Binder design against a DUF433 domain-containing protein

The target was a DUF433 domain-containing protein, with this sequence: MFNQLIISDPAIMMGKPVIAGTRITVELILEKLSTGETIEQILEAHPRLSREAIQAALAFAAEALRAVTVYNTTEVDQ

The starting minibinder was: MSSSILRLLLLLFAALKGLVPEISEKFKRRGGDDSDESISEVYDFLDDIAELIKEAASSKDGRRITRRAARRARRAIDIILELLELLS

Co-folded model of the target and the binder:
């Protein structure tokens, strides 16, 4: 749903997923959340980000998790 | 599988764990229920993701993901999408 906010371009951050129009990576956003920064703190520190961009970063990581489950399930045989 | 995907999954788990206090407070303000069935689901979801990460990290081939693990991972995705709506 929020996939259009995440761009992977080889010319930007070596192809790492970033928020469109920025050089802020999905990984950086997740790292900040993991250290205890709140969404409001992240938005205040990065005025170019939106709440939707942070949600898109989380959705992108969730899609990566779903891709792992599709590749690795043995029950696809049925 | 690849270390890049495993790293992203570990970051997602850590990010969601860091968000639990914020989510928990929003649920309490919204509903006021002490049992907080949605908060219980968040904790179950974190356990499911942690187990999936552990299984993926220790497995030499990913074919050992059982039907149960796949169902848990699908539920984890649904919970993440629900959390995104809650935070919006």
């Amino acid at each position: 749903m929020f996939n259009q906010l995440i761009i992977s371009d080889p010319a930007i951050m070596m192809g790492k997923p970033v928020i469109a129009g920025t050089r802020i990576t999905v990984e950086l956003i997740l790292e900040k959340l993991s250290t205890g920064e709140t969404i409001e703190q992240i938005l205040e520190a990065h005025p170019r980000l939106s709440r939707e961009a942070i949600q898109a970063a989380l959705a992108f990581a969730a899609e990566a998790l779903r891709a792992v489950t599709v590749y690795n399930t043995t029950e696809v045989d049925q | 599988m690849s270390s890049s995907i495993l790293r992203l999954l570990l970051l997602l788990f850590a990010a969601l764990k860091g968000l639990v206090p914020e989510i928990s407070e929003k649920f309490k303000r919204r509903g006021g229920d002490d049992s907080d069935e949605s908060i219980s689901e968040v904790y179950d979801f974190l356990d499911d993701i942690a187990e999936l990460i552990k299984e993926a990290a220790s497995s030499k081939d990913g074919r050992r993901i059982t039907r149960r693990a796949a169902r848990r991972a699908r539920r984890a995705i649904d919970i993440i999408l629900e959390l995104l709506e809650l935070l919006s």

Every structure and binding outcome here came from prediction rather than measurement.

The first variant changed the binder's Leu11 to Ile and Glu22 to Ile, both in helix 1. Leu11 had rested against the target's Glu27, Leu30 and Glu31, and Glu22 against its Thr38. The predicted outcome was a decline in binding. No reliable pose emerged to explain it, and the starting design remained the running best.

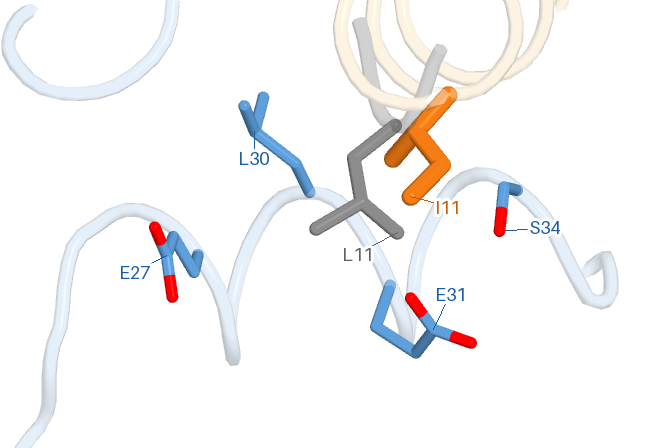
Leu11 to Ile, with the old side chain gray, the new one orange, and target Glu27, Leu30, Glu31 and Ser34 blue. Dashes in these pictures mark polar contacts in a single prediction; only those that persist from model to model count as bonds in the text.

Ala15 had sat against the target's Leu30 and Leu33, while Leu87, in helix 3, touched its Ile39 and made a backbone hydrogen bond to Arg51. After Ala15 to Arg and Leu87 to His, the binder was predicted to hold on far more loosely. It could not be placed confidently; a long, charged side chain may have fitted poorly against the leucines.

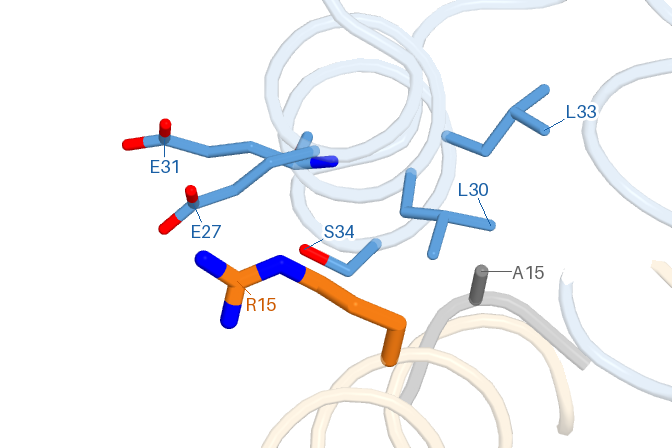
Ala15 to Arg, with target Leu30, Leu33 and Ser34.

Leu8 had contacted the target's Leu30, Phe60 and Ala61, and Ala76 had no steady partner. Under Leu8 to Phe and Ala76 to Gly, the modelled interface became weaker, with no dependable pose. The ring may have crowded the site, or glycine may have loosened helix 3.

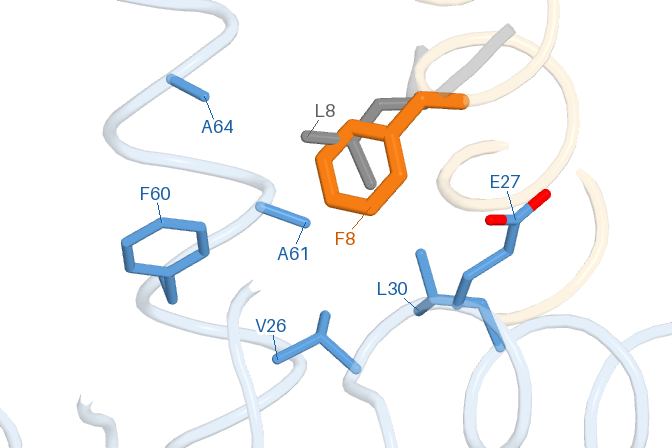
Leu8 to Phe, with target Leu30, Phe60 and Ala61.

Arg74 to Ile and Ile77 to Thr altered helix 3, where Arg74 had lain near the target's like-charged Arg66 and Ile77 against its Leu65. The predicted outcome was a large improvement, making this the running best. In a shifted pose, Ile74 lay on the target's Leu65 and Arg66, and Thr77 on Leu58 and Ala62. The binder's Ile5 gained target Val68, and Leu8 left Phe60 for Ala64 and Leu65. Replacing charge repulsion with nonpolar contact probably helped, although neither edit was tested alone.

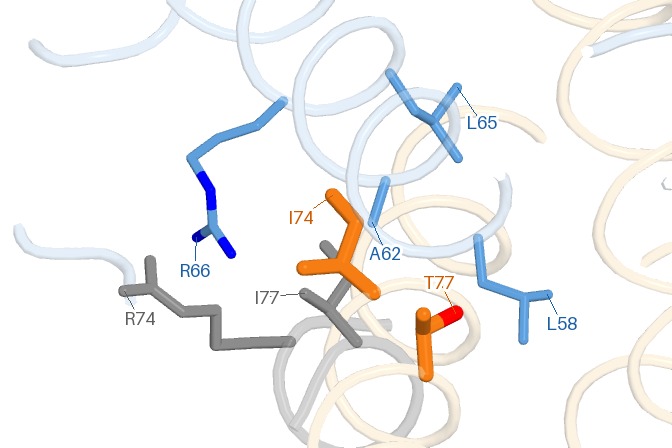
Arg74 to Ile and Ile77 to Thr, overlaid in the new pose, with target Leu58, Ala62, Leu65 and Arg66.

Leu11 to Gln and Ala15 to Tyr replaced two residues that shared the target's Leu30. The binder was expected to hold on much more loosely than the running best. Its position was uncertain, but added polarity and bulk could both have disturbed this hydrophobic contact.

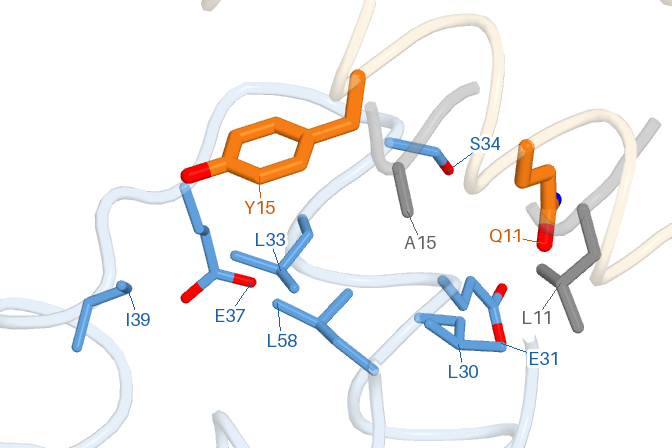
Leu11 to Gln and Ala15 to Tyr, with target Leu30, Glu31, Leu33 and Ser34.

Ala15 to Gln, facing the target's Leu30 and Leu33, came with Asp78 to Glu, at a salt bridge to its Arg66. The computed interface became far weaker, without a trustworthy pose. Glutamate preserved the charge, so the larger residue at 15 seemed the likelier cause.

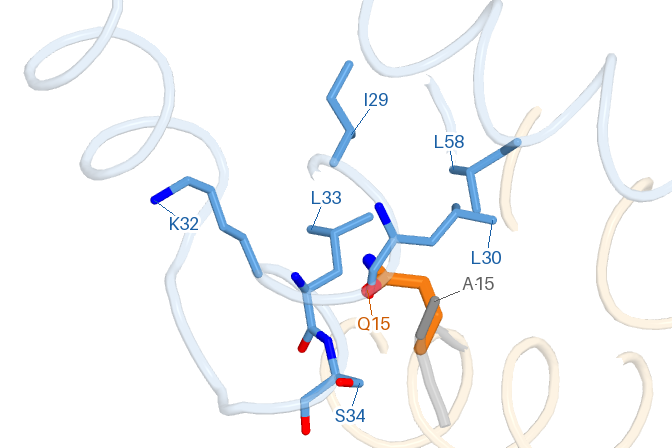
Ala15 to Gln, overlaid on the earlier pose, with target Leu30, Leu33 and Ser34.

Next came Leu19 to Ile and Thr77 to His. Leu19 had touched the target's Leu33, Ile39 and Leu58, and Thr77 its Leu58 and Ala62. Predicted binding declined sharply. The pose moved, Ile19 kept only Leu33, and His77 met Ala62 and Arg66 and hydrogen-bonded to Glu63. Both positions had lost target Leu58, which the new bond apparently could not offset.

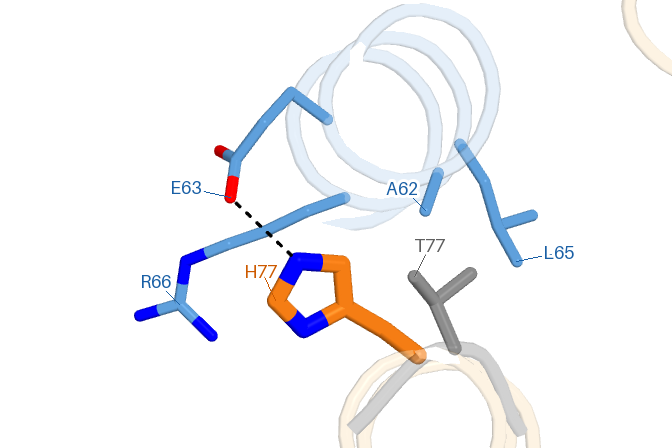
Thr77 to His, overlaid in the new pose, with target Ala62, Glu63 and Arg66.

Leu8 now lay on the target's Ala64 and Leu65, and Ala15 still on Leu30 and Leu33. After Leu8 to Phe and Ala15 to Leu, the modelled grip was far looser, and no convincing pose was found. Both replacements were hydrophobic, which suggested a problem of size.

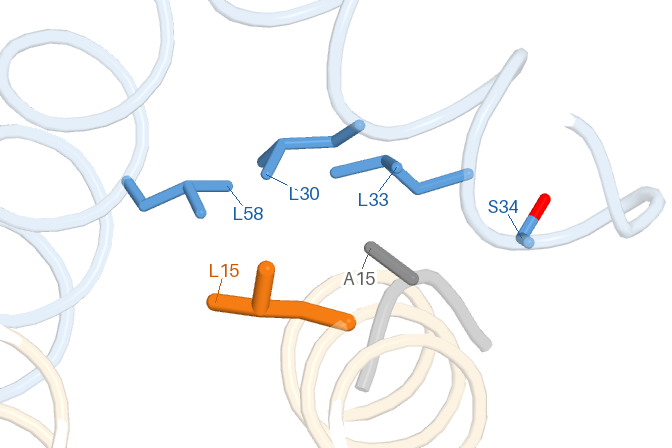
Ala15 to Leu, with target Leu30, Leu33, Ser34 and Leu58.

Leu9 had only grazed the target's Leu65, and Arg71 had formed a salt bridge with its Asp77. Under Leu9 to Ala and Arg71 to Tyr, the predicted interface weakened. Ala9 settled against Leu65, but Tyr71 had no steady partner, and the binder's Leu84 lost target Gln55. The missing salt bridge may have contributed.

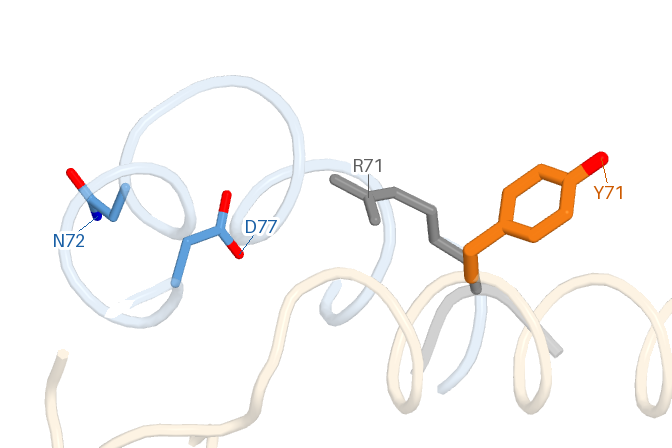
Arg71 to Tyr, with target Asn72 and Asp77.

Leu9 to Tyr, at that same light contact, was paired with Glu22 to His. Glu22 had touched the target's Thr38 and Ile39 and hydrogen-bonded to the Ile39 backbone. The computed outcome was a large decline. With no reliable pose, contacts offered no explanation.

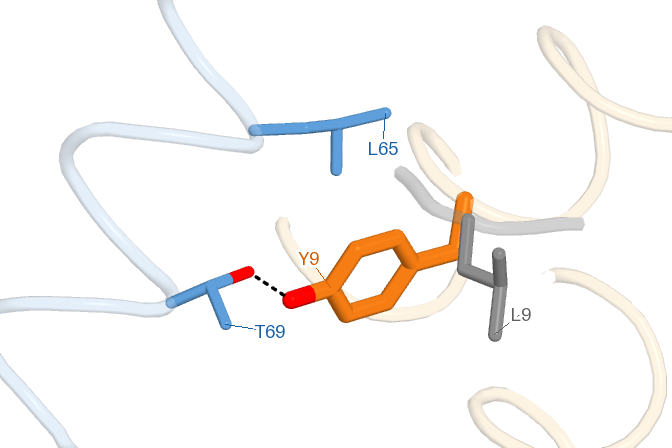
Leu9 to Tyr, with target Leu65 and Thr69.

Leu8 to Lys changed the residue on the target's Ala64 and Leu65, and Leu19 to Ile the one on its Leu33, Ile39 and Leu58. The binder was predicted to hold on far more loosely. Lys8 only brushed Leu65, Ile19 lost Ile39, and the bridge from binder Asp78 to target Arg66 disappeared. Lysine probably suited the nonpolar surface poorly, and isoleucine seemed to lack leucine's reach.

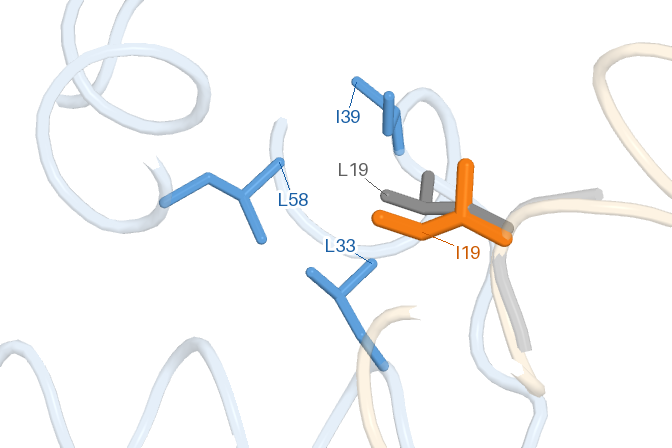
Leu19 to Ile, with target Leu33, Ile39 and Leu58.

Glu22 to Ser replaced the partner of the target's Thr38 and Ile39, and Lys26 to Leu removed a positive charge near its Arg51. The modelled interface became neither stronger nor weaker, so the running best stayed. Neither new residue made steady contact, and helix 1 rearranged its contacts in a shifted pose. Relief of repulsion may have balanced the lost hydrogen bond.

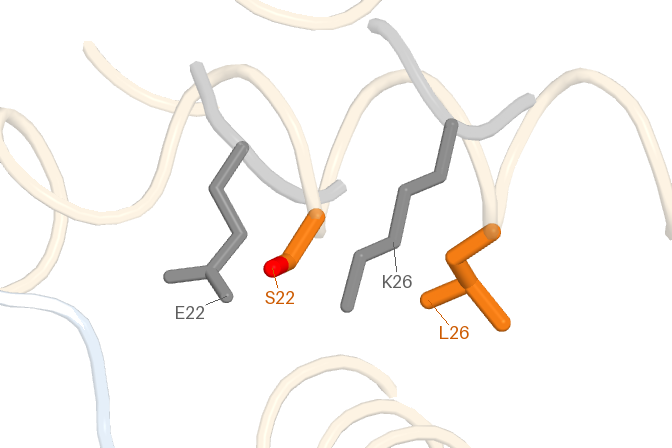
Glu22 to Ser and Lys26 to Leu, overlaid in the new pose, with no target residue near enough to draw.

Asp78 to Glu returned, this time with Leu84 to Met. Asp78 had bridged to the target's Arg66, and Leu84 had touched its Ile39 and Gln55. Predicted binding improved, and this became the running best. Glu78 kept the bridge, Met84 retained only Gln55, and the binder's Ala14 lost target Ser34. These contacts did not explain the gain, though longer, flexible side chains may have settled more easily.

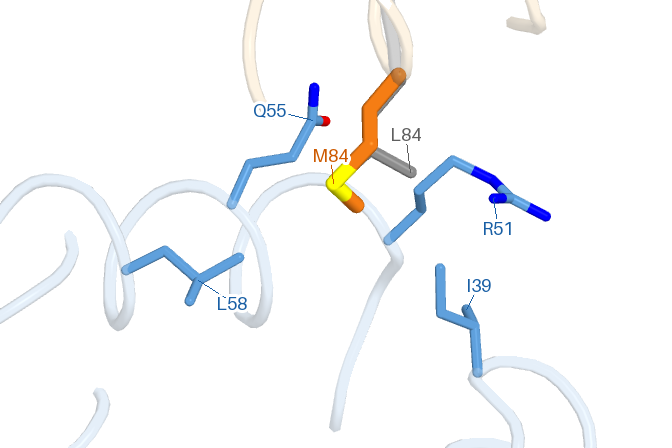
Leu84 to Met, with target Ile39, Arg51, Gln55 and Leu58.

Ile74 had covered the target's Leu65 and Arg66, with Glu78 bridging to the latter. After Ile74 to Ser and Glu78 to Lys, the expected hold was much looser. Ser74 just skimmed Ala62 and Arg66, and Lys78 had no steady partner. Losing both nonpolar cover and charge pairing probably accounted for the drop.

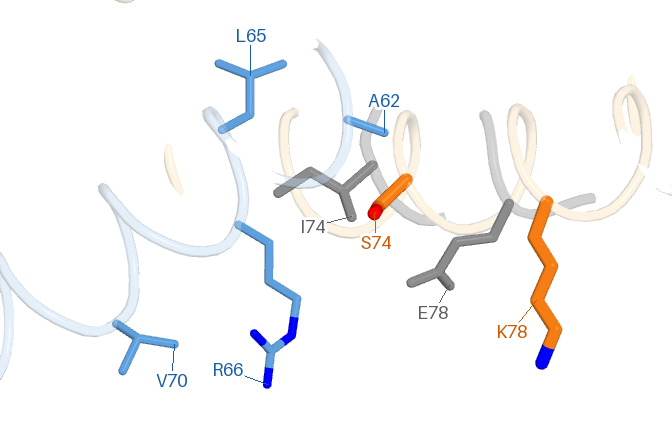
Ile74 to Ser and Glu78 to Lys, with target Ala62, Leu65 and Arg66.

Ala70 had touched the target's Leu65, and Met84 its Gln55. Under Ala70 to Phe and Met84 to Tyr, the computed interface weakened. Phe70 added Val68 and Thr69, and Tyr84 added Ile39 and Arg51, while the binder's Arg67 lost target Thr69. Despite the extra contacts, the rigid rings may have fitted awkwardly.

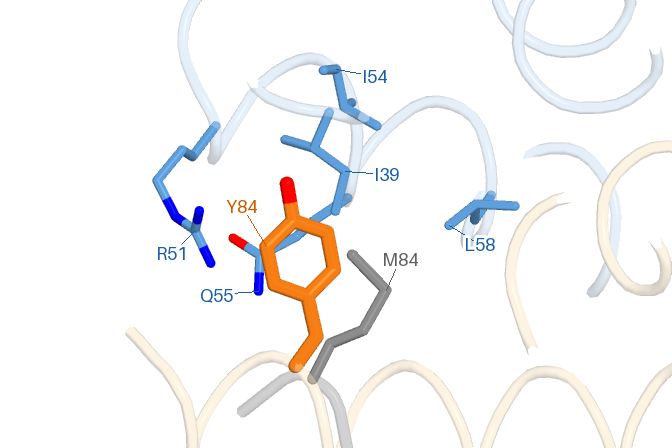
Met84 to Tyr, with target Ile39, Arg51 and Gln55.

Gly18 to Ser, at a faint contact with the target's Leu33, accompanied Met84 to Thr, beside its Gln55. Predicted binding declined. Ser18 hydrogen-bonded to the Leu33 backbone, and Thr84 hydrogen-bonded to Gln55 and touched Leu58. The pose shifted, giving the binder's Arg7 a salt bridge to target Glu31 but pulling Glu22 off Thr38 and Ile39. The new polar contacts apparently did not repay the rearrangement.

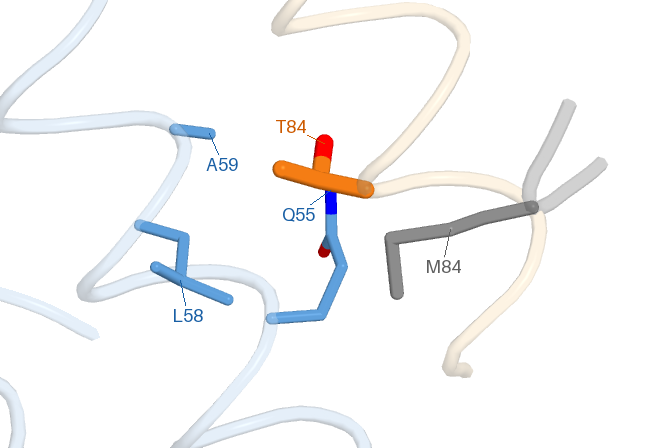
Met84 to Thr, overlaid in the new pose, with target Gln55, Leu58 and Ala59.

The best design overall carried Arg74 to Ile, Ile77 to Thr, Asp78 to Glu and Leu84 to Met, and was predicted to bind far better than the start: MSSSILRLLLLLFAALKGLVPEISEKFKRRGGDDSDESISEVYDFLDDIAELIKEAASSKDGRRITRRAARRAIRATEIILELMELLS

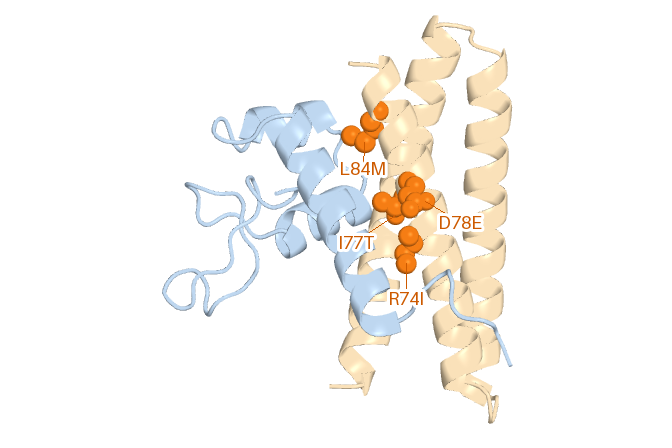
The final complex, with the target pale blue, the binder pale orange and the changed side chains as orange spheres.

Although edits were only tested in pairs, the predictions favored a close, mostly aliphatic fit. In helix 1, that meant Leu8 on the target's Ala64 and Leu65, Leu11 and a small Ala15 on its Leu30, and Leu19 reaching its Ile39. In helix 3, they favored nonpolar Ile74 by the target's Leu65 and Arg66, compact Thr77 on its Leu58 and Ala62, an acid at 78 for its Arg66, and flexible Met84 by its Gln55. The untested Leu12 and Leu81 also lined the interface. The predictions argued against anything larger than alanine at 15, isoleucine at 11 or 19, aromatic rings at 8, 9, 70 or 84, and positive charge at 8 or near the target's Arg66.